Minibinder design against adenine phosphoribosyltransferase

The target was adenine phosphoribosyltransferase from a Candidatus Methanomethylophilaceae archaeon.

Target sequence: MEEIVKKGDYLALFSDAGAYEETMKGYMGMFDREVFDVILVSDKASSMFAAVLADRFKKCLIFDPKDVCKGCKVLIMADSLGDGQCLKKTAEAVEAQGGEVLRIGCIVEKSSEGARKSKLLRPYPFEALVLI

Starting minibinder: PSEAAKEALRRAARRLMSPGLSPAEREAAVQNTARIYREHFADDPNDAGNFEFSAGFYARFGSPTTRRSFQKRVEDTTA

Co-folded model of the target and the binder:
């Protein structure tokens, strides 16, 4: 898993059974204690994982914050967490629709880009499967 | 954070990552690690909560990958 993620080829996680299993176990551990309504995805590889998770949790998958209903509890998925700018905009767009961001889940966090030390994502719970 | 606090966090994280912990020992290790972070390293309650989640996430779903990721998080925190 980690070697595939370090190369930035997130779709290759589907081609290695061990890496796929580890990734899915990670997402299940990240989200299984959340009471949520929808999964919102922003990236290609995360959208494929989100489709499997949405099926397992019997929840809807959406691709645009405009589809968030007032009072919806939202899980946000993305491929990477860099400085947090894009994810902050997505989280704010969810809130503008009256939704609540329960957690942001990423495949990778690039720790040197400073999202955890910045104030950008502090209102939002977030985690990544791999930290580099 | 003081050097004593950094060493305390490193030690707590090492215990959490130890093999063979019972479920109760693992939960206690998570809570102790999270407490040290909250008391000495956290900027606000959300930062403390995010670290506690990370420690608990590793403890429940630890793999070689998540072990290395949690080690790096502790290293970055105590640098």
């Amino acid at each position: 898993m980690e070697e595939i993620v370090k190369k930035g080829d997130y779709l290759a996680l589907f081609s290695d059974a061990g890496a796929y299993e580890e990734t899915m176990k990670g997402y299940m551990g990240m989200f299984d204690r959340e009471v949520f309504d929808v999964i919102l995805v922003s990236d290609k590889a995360s959208s494929m994982f989100a489709a499997v998770l949405a099926d397992r949790f019997k929840k809807c998958l959406i691709f645009d914050p405009k589809d968030v209903c007032k009072g919806c509890k939202v899980l946000i998925m993305a491929d990477s967490l860099g400085d947090g700018q894009c994810l902050k905009k997505t989280a704010e767009a969810v809130e503008a629709q009256g939704g609540e961001v329960l957690r942001i889940g990423c495949i990778v966090e690039k720790s040197s880009e400073g999202a955890r030390k910045s104030k950008l994502l502090r209102p939002y719970p977030f985690e990544a499967l791999v930290l580099i | 954070p003081s050097e004593a606090a950094k060493e305390a966090l490193r030690r707590a994280a090492r215990r959490l990552m130890s093999p063979g912990l019972s479920p109760a020992e693992r939960e206690a290790a998570v809570q102790n690690t999270a407490r040290i972070y909250r008391e000495h390293f956290a900027d606000d309650p959300n930062d403390a909560g995010n670290f506690e989640f990370s420690a608990g996430f590793y403890a429940r779903f630890g793999s070689p990958t998540t072990r290395r990721s949690f080690q790096k998080r502790v290293e970055d925190t105590t640098a």

All structures and binding outcomes here were predicted by computation, and nothing was measured.

The first step put lysine in place of the binder's Asp43, and computed binding went down sharply. This loop aspartate had formed a salt bridge with the target's Arg122, whereas the variant could not be placed confidently on the target. A positive charge facing the arginine probably turned attraction into repulsion. The starting design remained the parent.

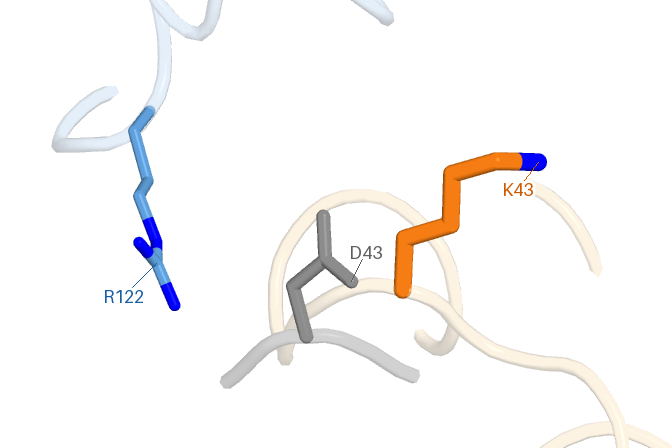
Lysine in place of Asp43 near target Arg122, with the old side chain gray, the new one orange and target residues blue. Here and below, any dashes link polar atoms that lie close in one sampled model; only those that persist from model to model count as bonds in the text.

Leucine in place of Phe57, with tryptophan in place of Arg60, made a far poorer predicted binder. In the binder's third helix, Phe57 had rested against the target's Gly26, Gly29, Met30 and Glu127. Arg60 had hydrogen-bonded to the Gly29 backbone and lain against target Arg33, despite their like charges. No reliable pose emerged, and the loss could not be assigned to either edit.

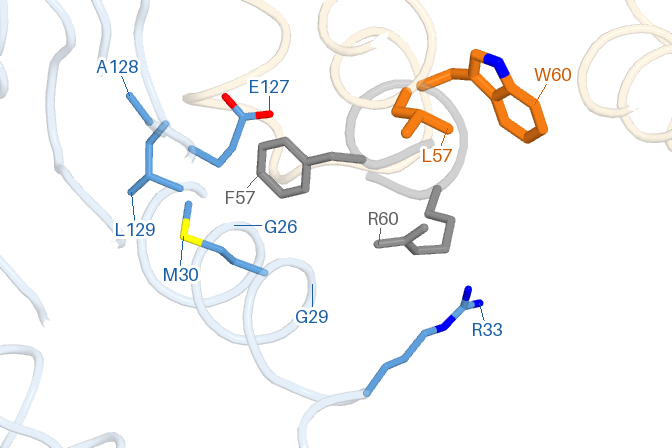
Leucine in place of Phe57 and tryptophan in place of Arg60, overlaid on the parent's pose near target Gly26, Gly29, Met30, Arg33 and Glu127.

With phenylalanine in place of Tyr58, predicted affinity rose. The tyrosine, also in the third helix, had made no consistent contact with the target. The phenylalanine leaned on the target's Glu127, and binder Asp47 gained contact with target Arg122. Removing the hydroxyl may have let the ring settle more closely into the interface. This design became the parent.

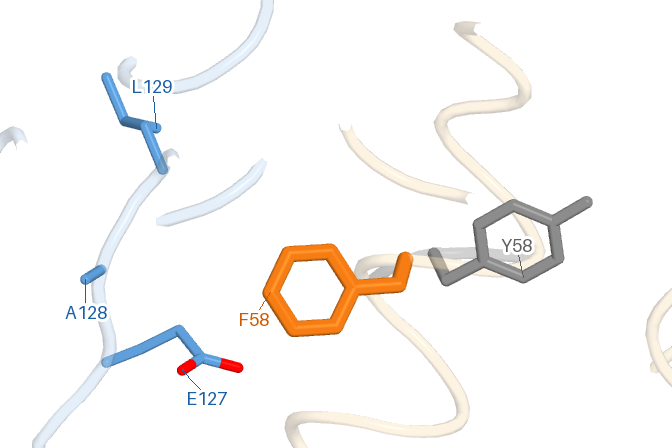
Phenylalanine in place of Tyr58, with target Glu127, Ala128 and Leu129.

Alanine in place of Ser54 was predicted to impair binding severely. The serine had hydrogen-bonded from the third helix to the target's Glu127, and without it the binder's position became uncertain. Alanine differs only in lacking the hydroxyl, which suggested that the glutamate needed this polar partner among the surrounding aromatic rings.

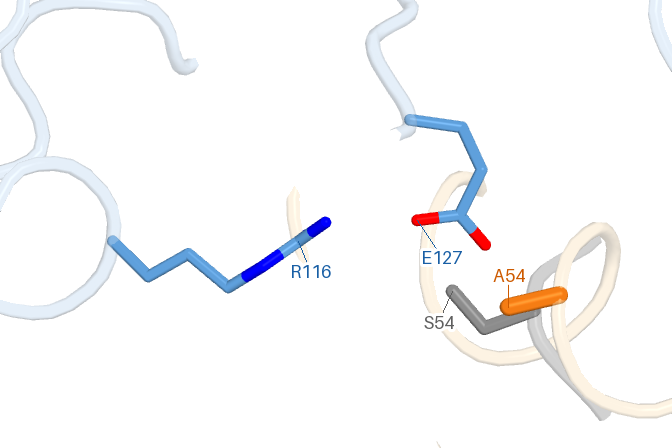
Alanine in place of Ser54, overlaid on the parent's pose near target Arg116 and Glu127.

Predicted binding was also greatly reduced by methionine in place of the neighboring Phe53. The ring had sat against the target's Met30, Arg103 and Glu127, and the variant had no dependable pose. Methionine is hydrophobic too, but its flexible chain probably could not replace a broad, rigid face against those long side chains.

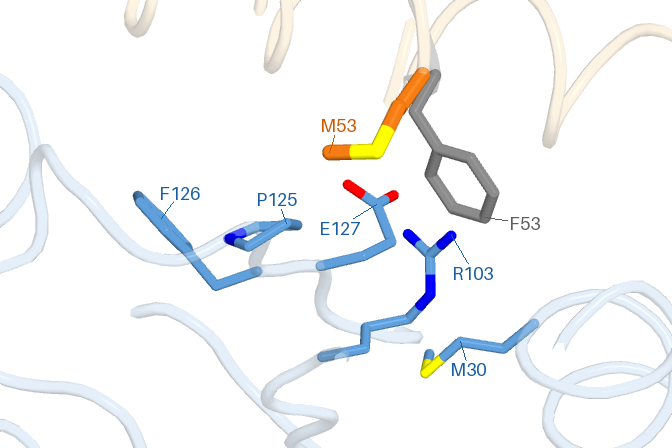
Methionine in place of Phe53, with target Met30, Arg103, Pro125, Phe126 and Glu127.

The next step combined leucine in place of Phe41 with arginine in place of Gly56, and predicted affinity fell steeply. Neither original residue, in the second and third helices respectively, had touched the target consistently, and the variant's placement was unresolved. The contacts did not explain the loss, although the binder's own packing may have been disturbed.

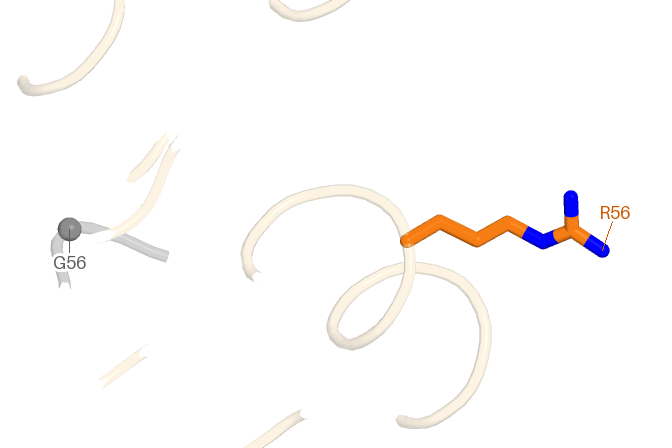
Arginine in place of Gly56, overlaid on the parent's pose, with no target residue near enough to draw.

Tyrosine in place of Ser54 and asparagine in place of Ser63 together gave a much poorer predicted binder. Ser54 had hydrogen-bonded to the target's Glu127, and Ser63, in the loop before the fourth helix, to the target's Glu22. No convincing complex was predicted. Both replacements can donate hydrogen bonds, but their larger side chains may not have fitted where the serines had.

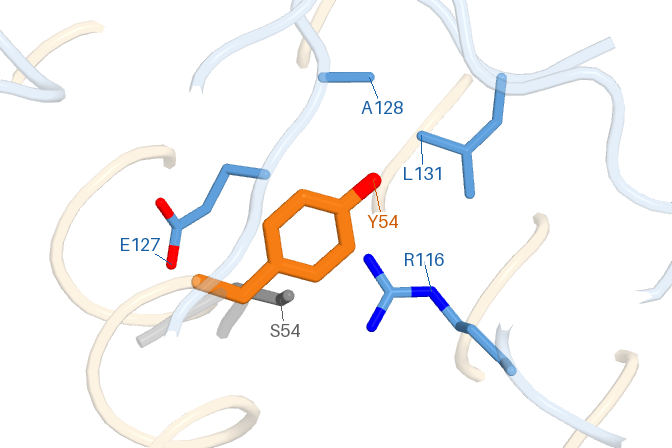
Tyrosine in place of Ser54, with target Arg116, Glu127, Ala128 and Leu131.

Computed binding went far down with tyrosine in place of Phe57 and lysine in place of Arg73. Tyr57 kept the old ring's contacts and added a hydrogen bond to the backbone of target Gly26. In the fourth helix, Arg73 had formed salt bridges with the target's Glu109 and Glu127, but lysine retained only the one to Glu127. Lysine's smaller charged group may have served this site less well, or the new hydroxyl may have been costly to bury; the step did not separate the two.

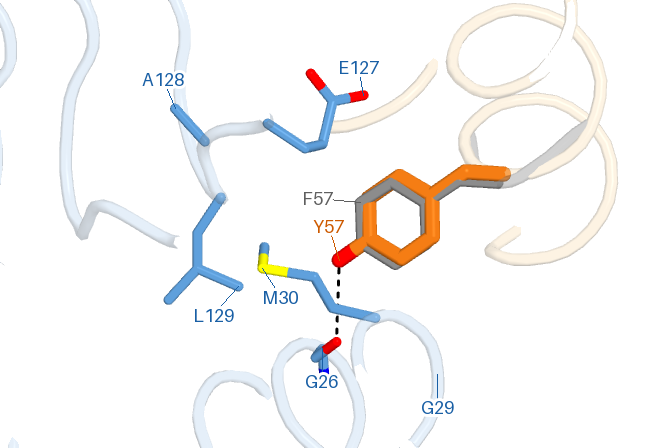
Tyrosine in place of Phe57, with target Gly26, Gly29, Met30 and Glu127.

Methionine in place of Phe57, paired with glycine in place of Phe58, was predicted to impair binding heavily. Between them, the rings had covered the target's Gly26, Gly29, Met30 and Glu127, and the variant found no clear position. Glycine offers no side chain for packing and tends to loosen helices, so it was a plausible cause, though it was not tried alone.

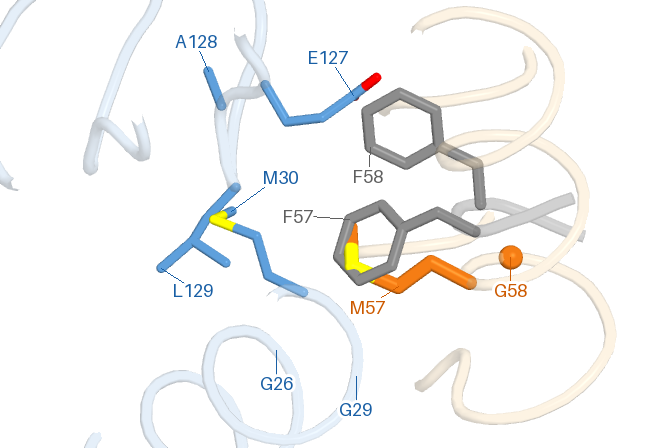
Methionine in place of Phe57 and glycine in place of Phe58, with target Gly26, Gly29, Met30, Glu127 and Leu129.

When proline was put in place of Phe61, predicted affinity fell a long way. The phenylalanine had only grazed the target's Lys25, yet the variant lacked a trustworthy pose. Proline has no backbone amide hydrogen and probably distorted the end of the third helix.

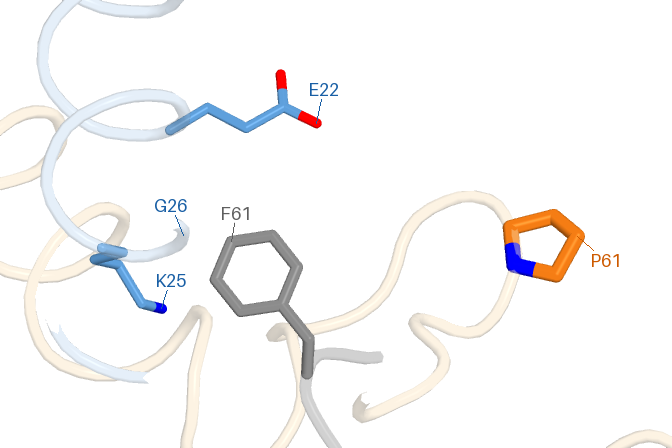
Proline in place of Phe61, overlaid on the parent's pose near target Glu22, Lys25 and Gly26.

Glutamate in place of Asn50, along with alanine in place of Glu75, greatly reduced predicted binding. Asn50 had lain against the target's Phe126 and hydrogen-bonded to its backbone, while Glu75 in the fourth helix had no lasting target contact. The variant's pose was uncertain. A longer, charged side chain that cannot normally donate a hydrogen bond may have suited that backbone poorly, but an effect of Ala75 was not excluded.

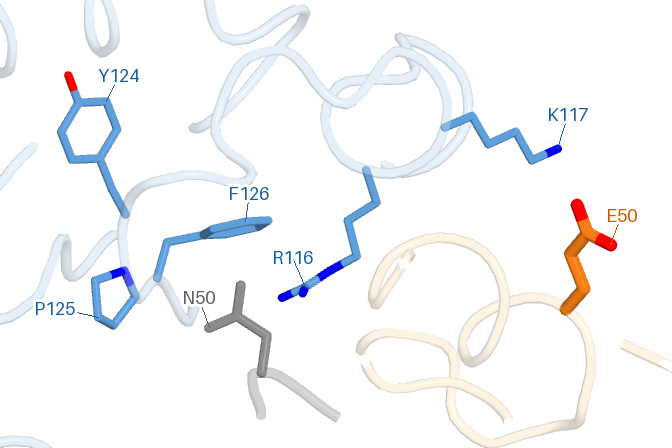
Glutamate in place of Asn50, overlaid on the parent's pose near target Arg116, Tyr124, Pro125 and Phe126.

A far poorer predicted binder resulted from glutamine in place of Asn46 and valine in place of Thr65. Asn46 had hydrogen-bonded to the backbone of target Arg122, whereas glutamine merely rested on target Pro123. Valine, shaped like threonine but without its hydroxyl, lost the hydrogen bond to the target's Glu22 and only brushed the nearby surface. Binder Asn50 also let go of target Phe126. Weakened anchoring in both the third and fourth helices was a likely explanation.

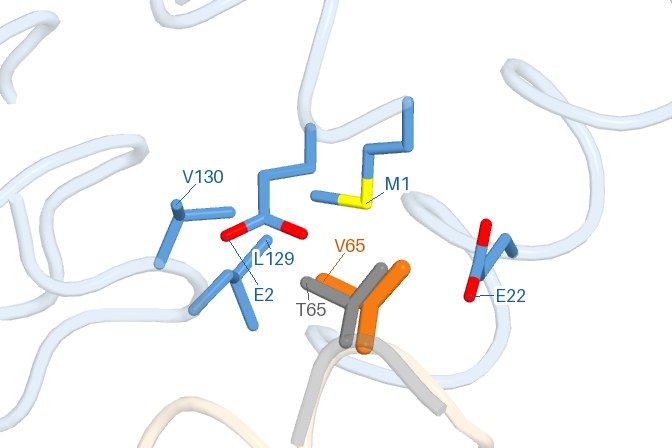
Valine in place of Thr65, with target Met1, Glu2, Glu22, Leu129 and Val130.

With histidine in place of Asp47 and leucine in place of Phe61, computed binding dropped sharply. Asp47 had formed a salt bridge with the target's Arg122, and Phe61 had made only glancing contact with the target's Lys25. The variant could not be positioned with confidence. Losing a negative charge beside the arginine seemed the likelier cause, though neither edit was isolated.

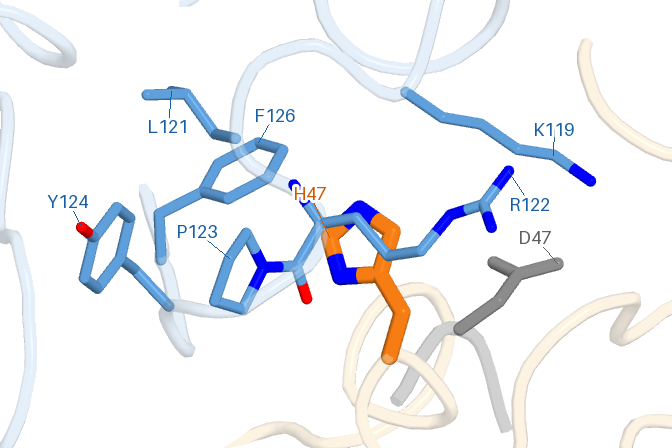
Histidine in place of Asp47, with target Lys119, Leu121, Arg122 and Pro123.

Tyrosine in place of Asn46 and asparagine in place of Phe61 produced a better predicted binder. Where Asn46 had reached only the target's Arg122, Tyr46 lay along the loop at Lys119 and Leu121 to Tyr124, hydrogen-bonding to the backbone of Leu121, Arg122 and Tyr124. Asn61 settled against target Gly29. Binder Asp43 lost its salt bridge to Arg122, so that particular pairing appeared dispensable. A ring with a polar tip plausibly suited the loop, but the gain belonged to the pair of edits, and both passed into the new parent.

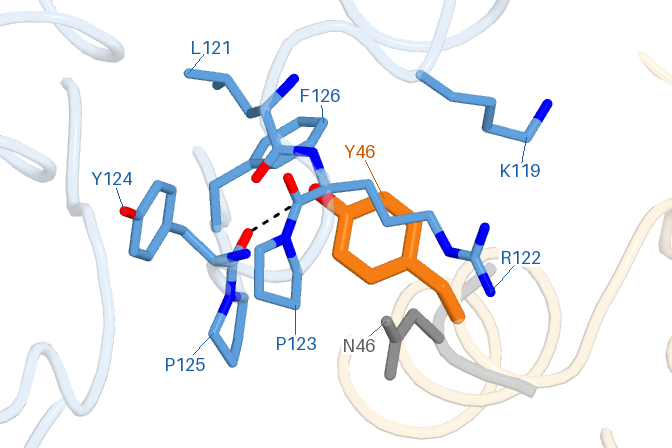
Tyrosine in place of Asn46, with the target loop from Lys119 to Pro125 and the adjoining Phe126.

Predicted binding was improved by leucine in place of Phe57 together with valine in place of Thr78. Leu57 gave up the target's Gly26 but kept Gly29, Met30 and Glu127. Neither residue at binder position 78 engaged the target steadily. Binder Phe58 now lay against target Glu127 and Leu129, and Tyr46 reached target Phe126, although the fourth helix shed some contacts. The smaller leucine may have let its neighbors seat better. Its earlier failure could therefore have reflected the accompanying Trp60 or the different parent. Both edits were carried forward.

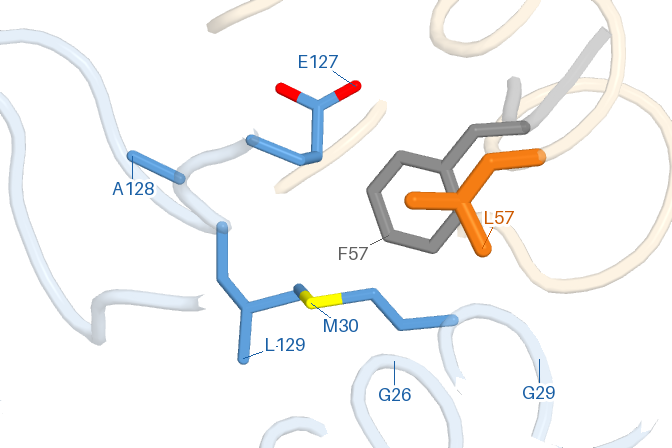
Leucine in place of Phe57, with target Gly26, Gly29, Met30, Glu127 and Leu129.

Histidine in place of Ser54, with phenylalanine in place of Thr66, sent predicted affinity far lower. His54 touched the target's Glu127 without the serine's hydrogen bond. Phe66 kept the threonine's contact with target Leu129 and added Gly26, but binder Tyr46 lost its hydrogen bonds to the backbone of target Leu121 and Arg122. The added bulk may have shifted the binder, and the result fitted a preference for serine at position 54.

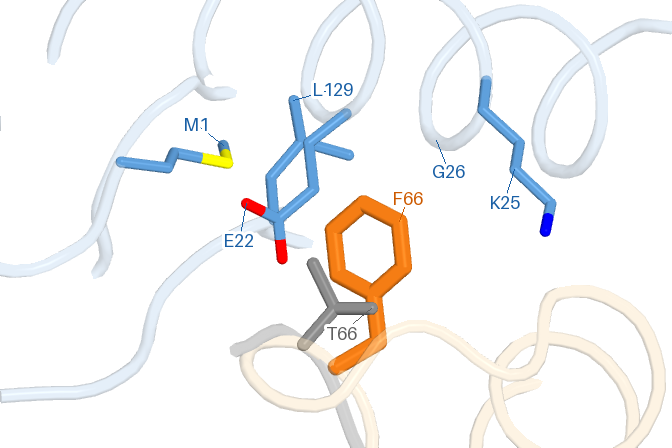
Phenylalanine in place of Thr66, with target Met1, Glu22, Lys25, Gly26 and Leu129.

Phenylalanine in place of Thr65 was predicted to impair binding, though less drastically. Threonine had hydrogen-bonded to the target's Glu22 through both side chain and backbone. The ring gave up those bonds and lay against target Met1, Leu129 and Val130. Some contacts formed elsewhere, but binder Leu57 left target Met30, and Phe58 left Glu127 and Leu129. As with valine, a nonpolar side chain seemed a poor exchange for the bond to Glu22, and the parent was kept.

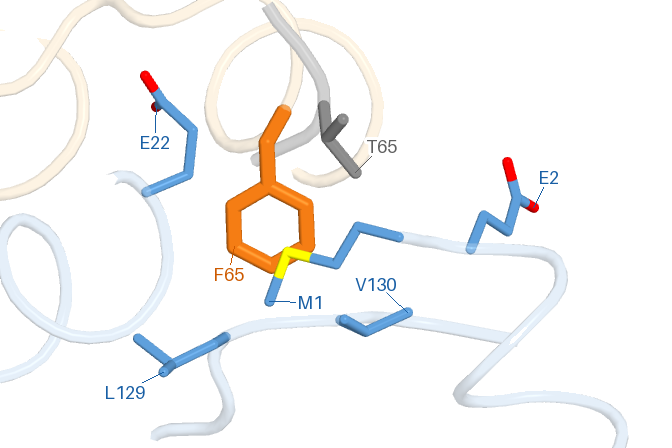
Phenylalanine in place of Thr65, with target Met1, Glu2, Glu22, Leu129 and Val130.

The best design overall carried Tyr46, Leu57, Phe58, Asn61 and Val78. It was a far better predicted binder than the starting design, and its interface was modelled with confidence.

Final sequence: PSEAAKEALRRAARRLMSPGLSPAEREAAVQNTARIYREHFADDPYDAGNFEFSAGLFARNGSPTTRRSFQKRVEDTVA

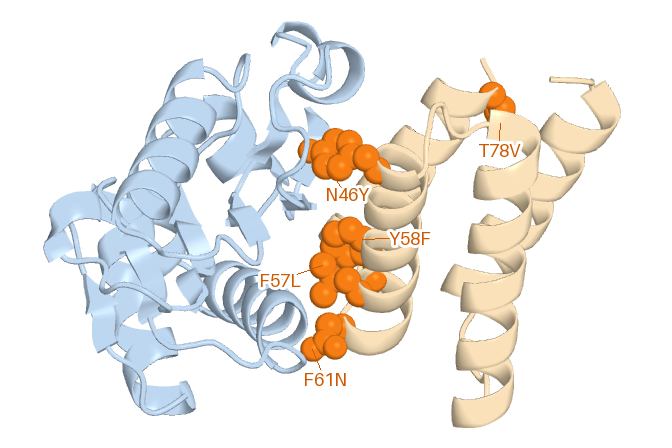
The final complex, with the target pale blue, the binder pale orange and side chains that differ from the start shown as orange spheres.

For this target, the predictions favored a hydrophobic patch around a small hydrogen-bond donor on the binder's third helix. Phe53, Leu57 and Phe58 together covered the target's Gly29, Met30, Arg103, Glu127 and Leu129, while Ser54 bonded to Glu127. Single edits supported an aromatic ring at 53, serine at 54 and phenylalanine over tyrosine at 58. The fourth helix added Arg73 as a charged partner for the same glutamate.

On one side of this patch, the predictions favored tyrosine at binder position 46 along the target's loop around Arg122, with Asn50 against target Phe126 and acidic residues such as Asp43 and Asp44 facing target Lys119 and Arg122. On the other side, they favored small polar residues, with Asn61 at the backbone of target Lys25, and Ser63 and Thr65 bonded to target Glu22. Apart from Asp43 and Thr65, these choices rested on paired edits or modelled contacts alone.

The predictions argued against a positive charge at binder position 43, proline at 61, methionine at 53 and any of the tested replacements for Ser54 or Thr65. Added hydrophobic contact did not improve computed binding when it came at the cost of a hydrogen bond to the target's Glu22 or Glu127.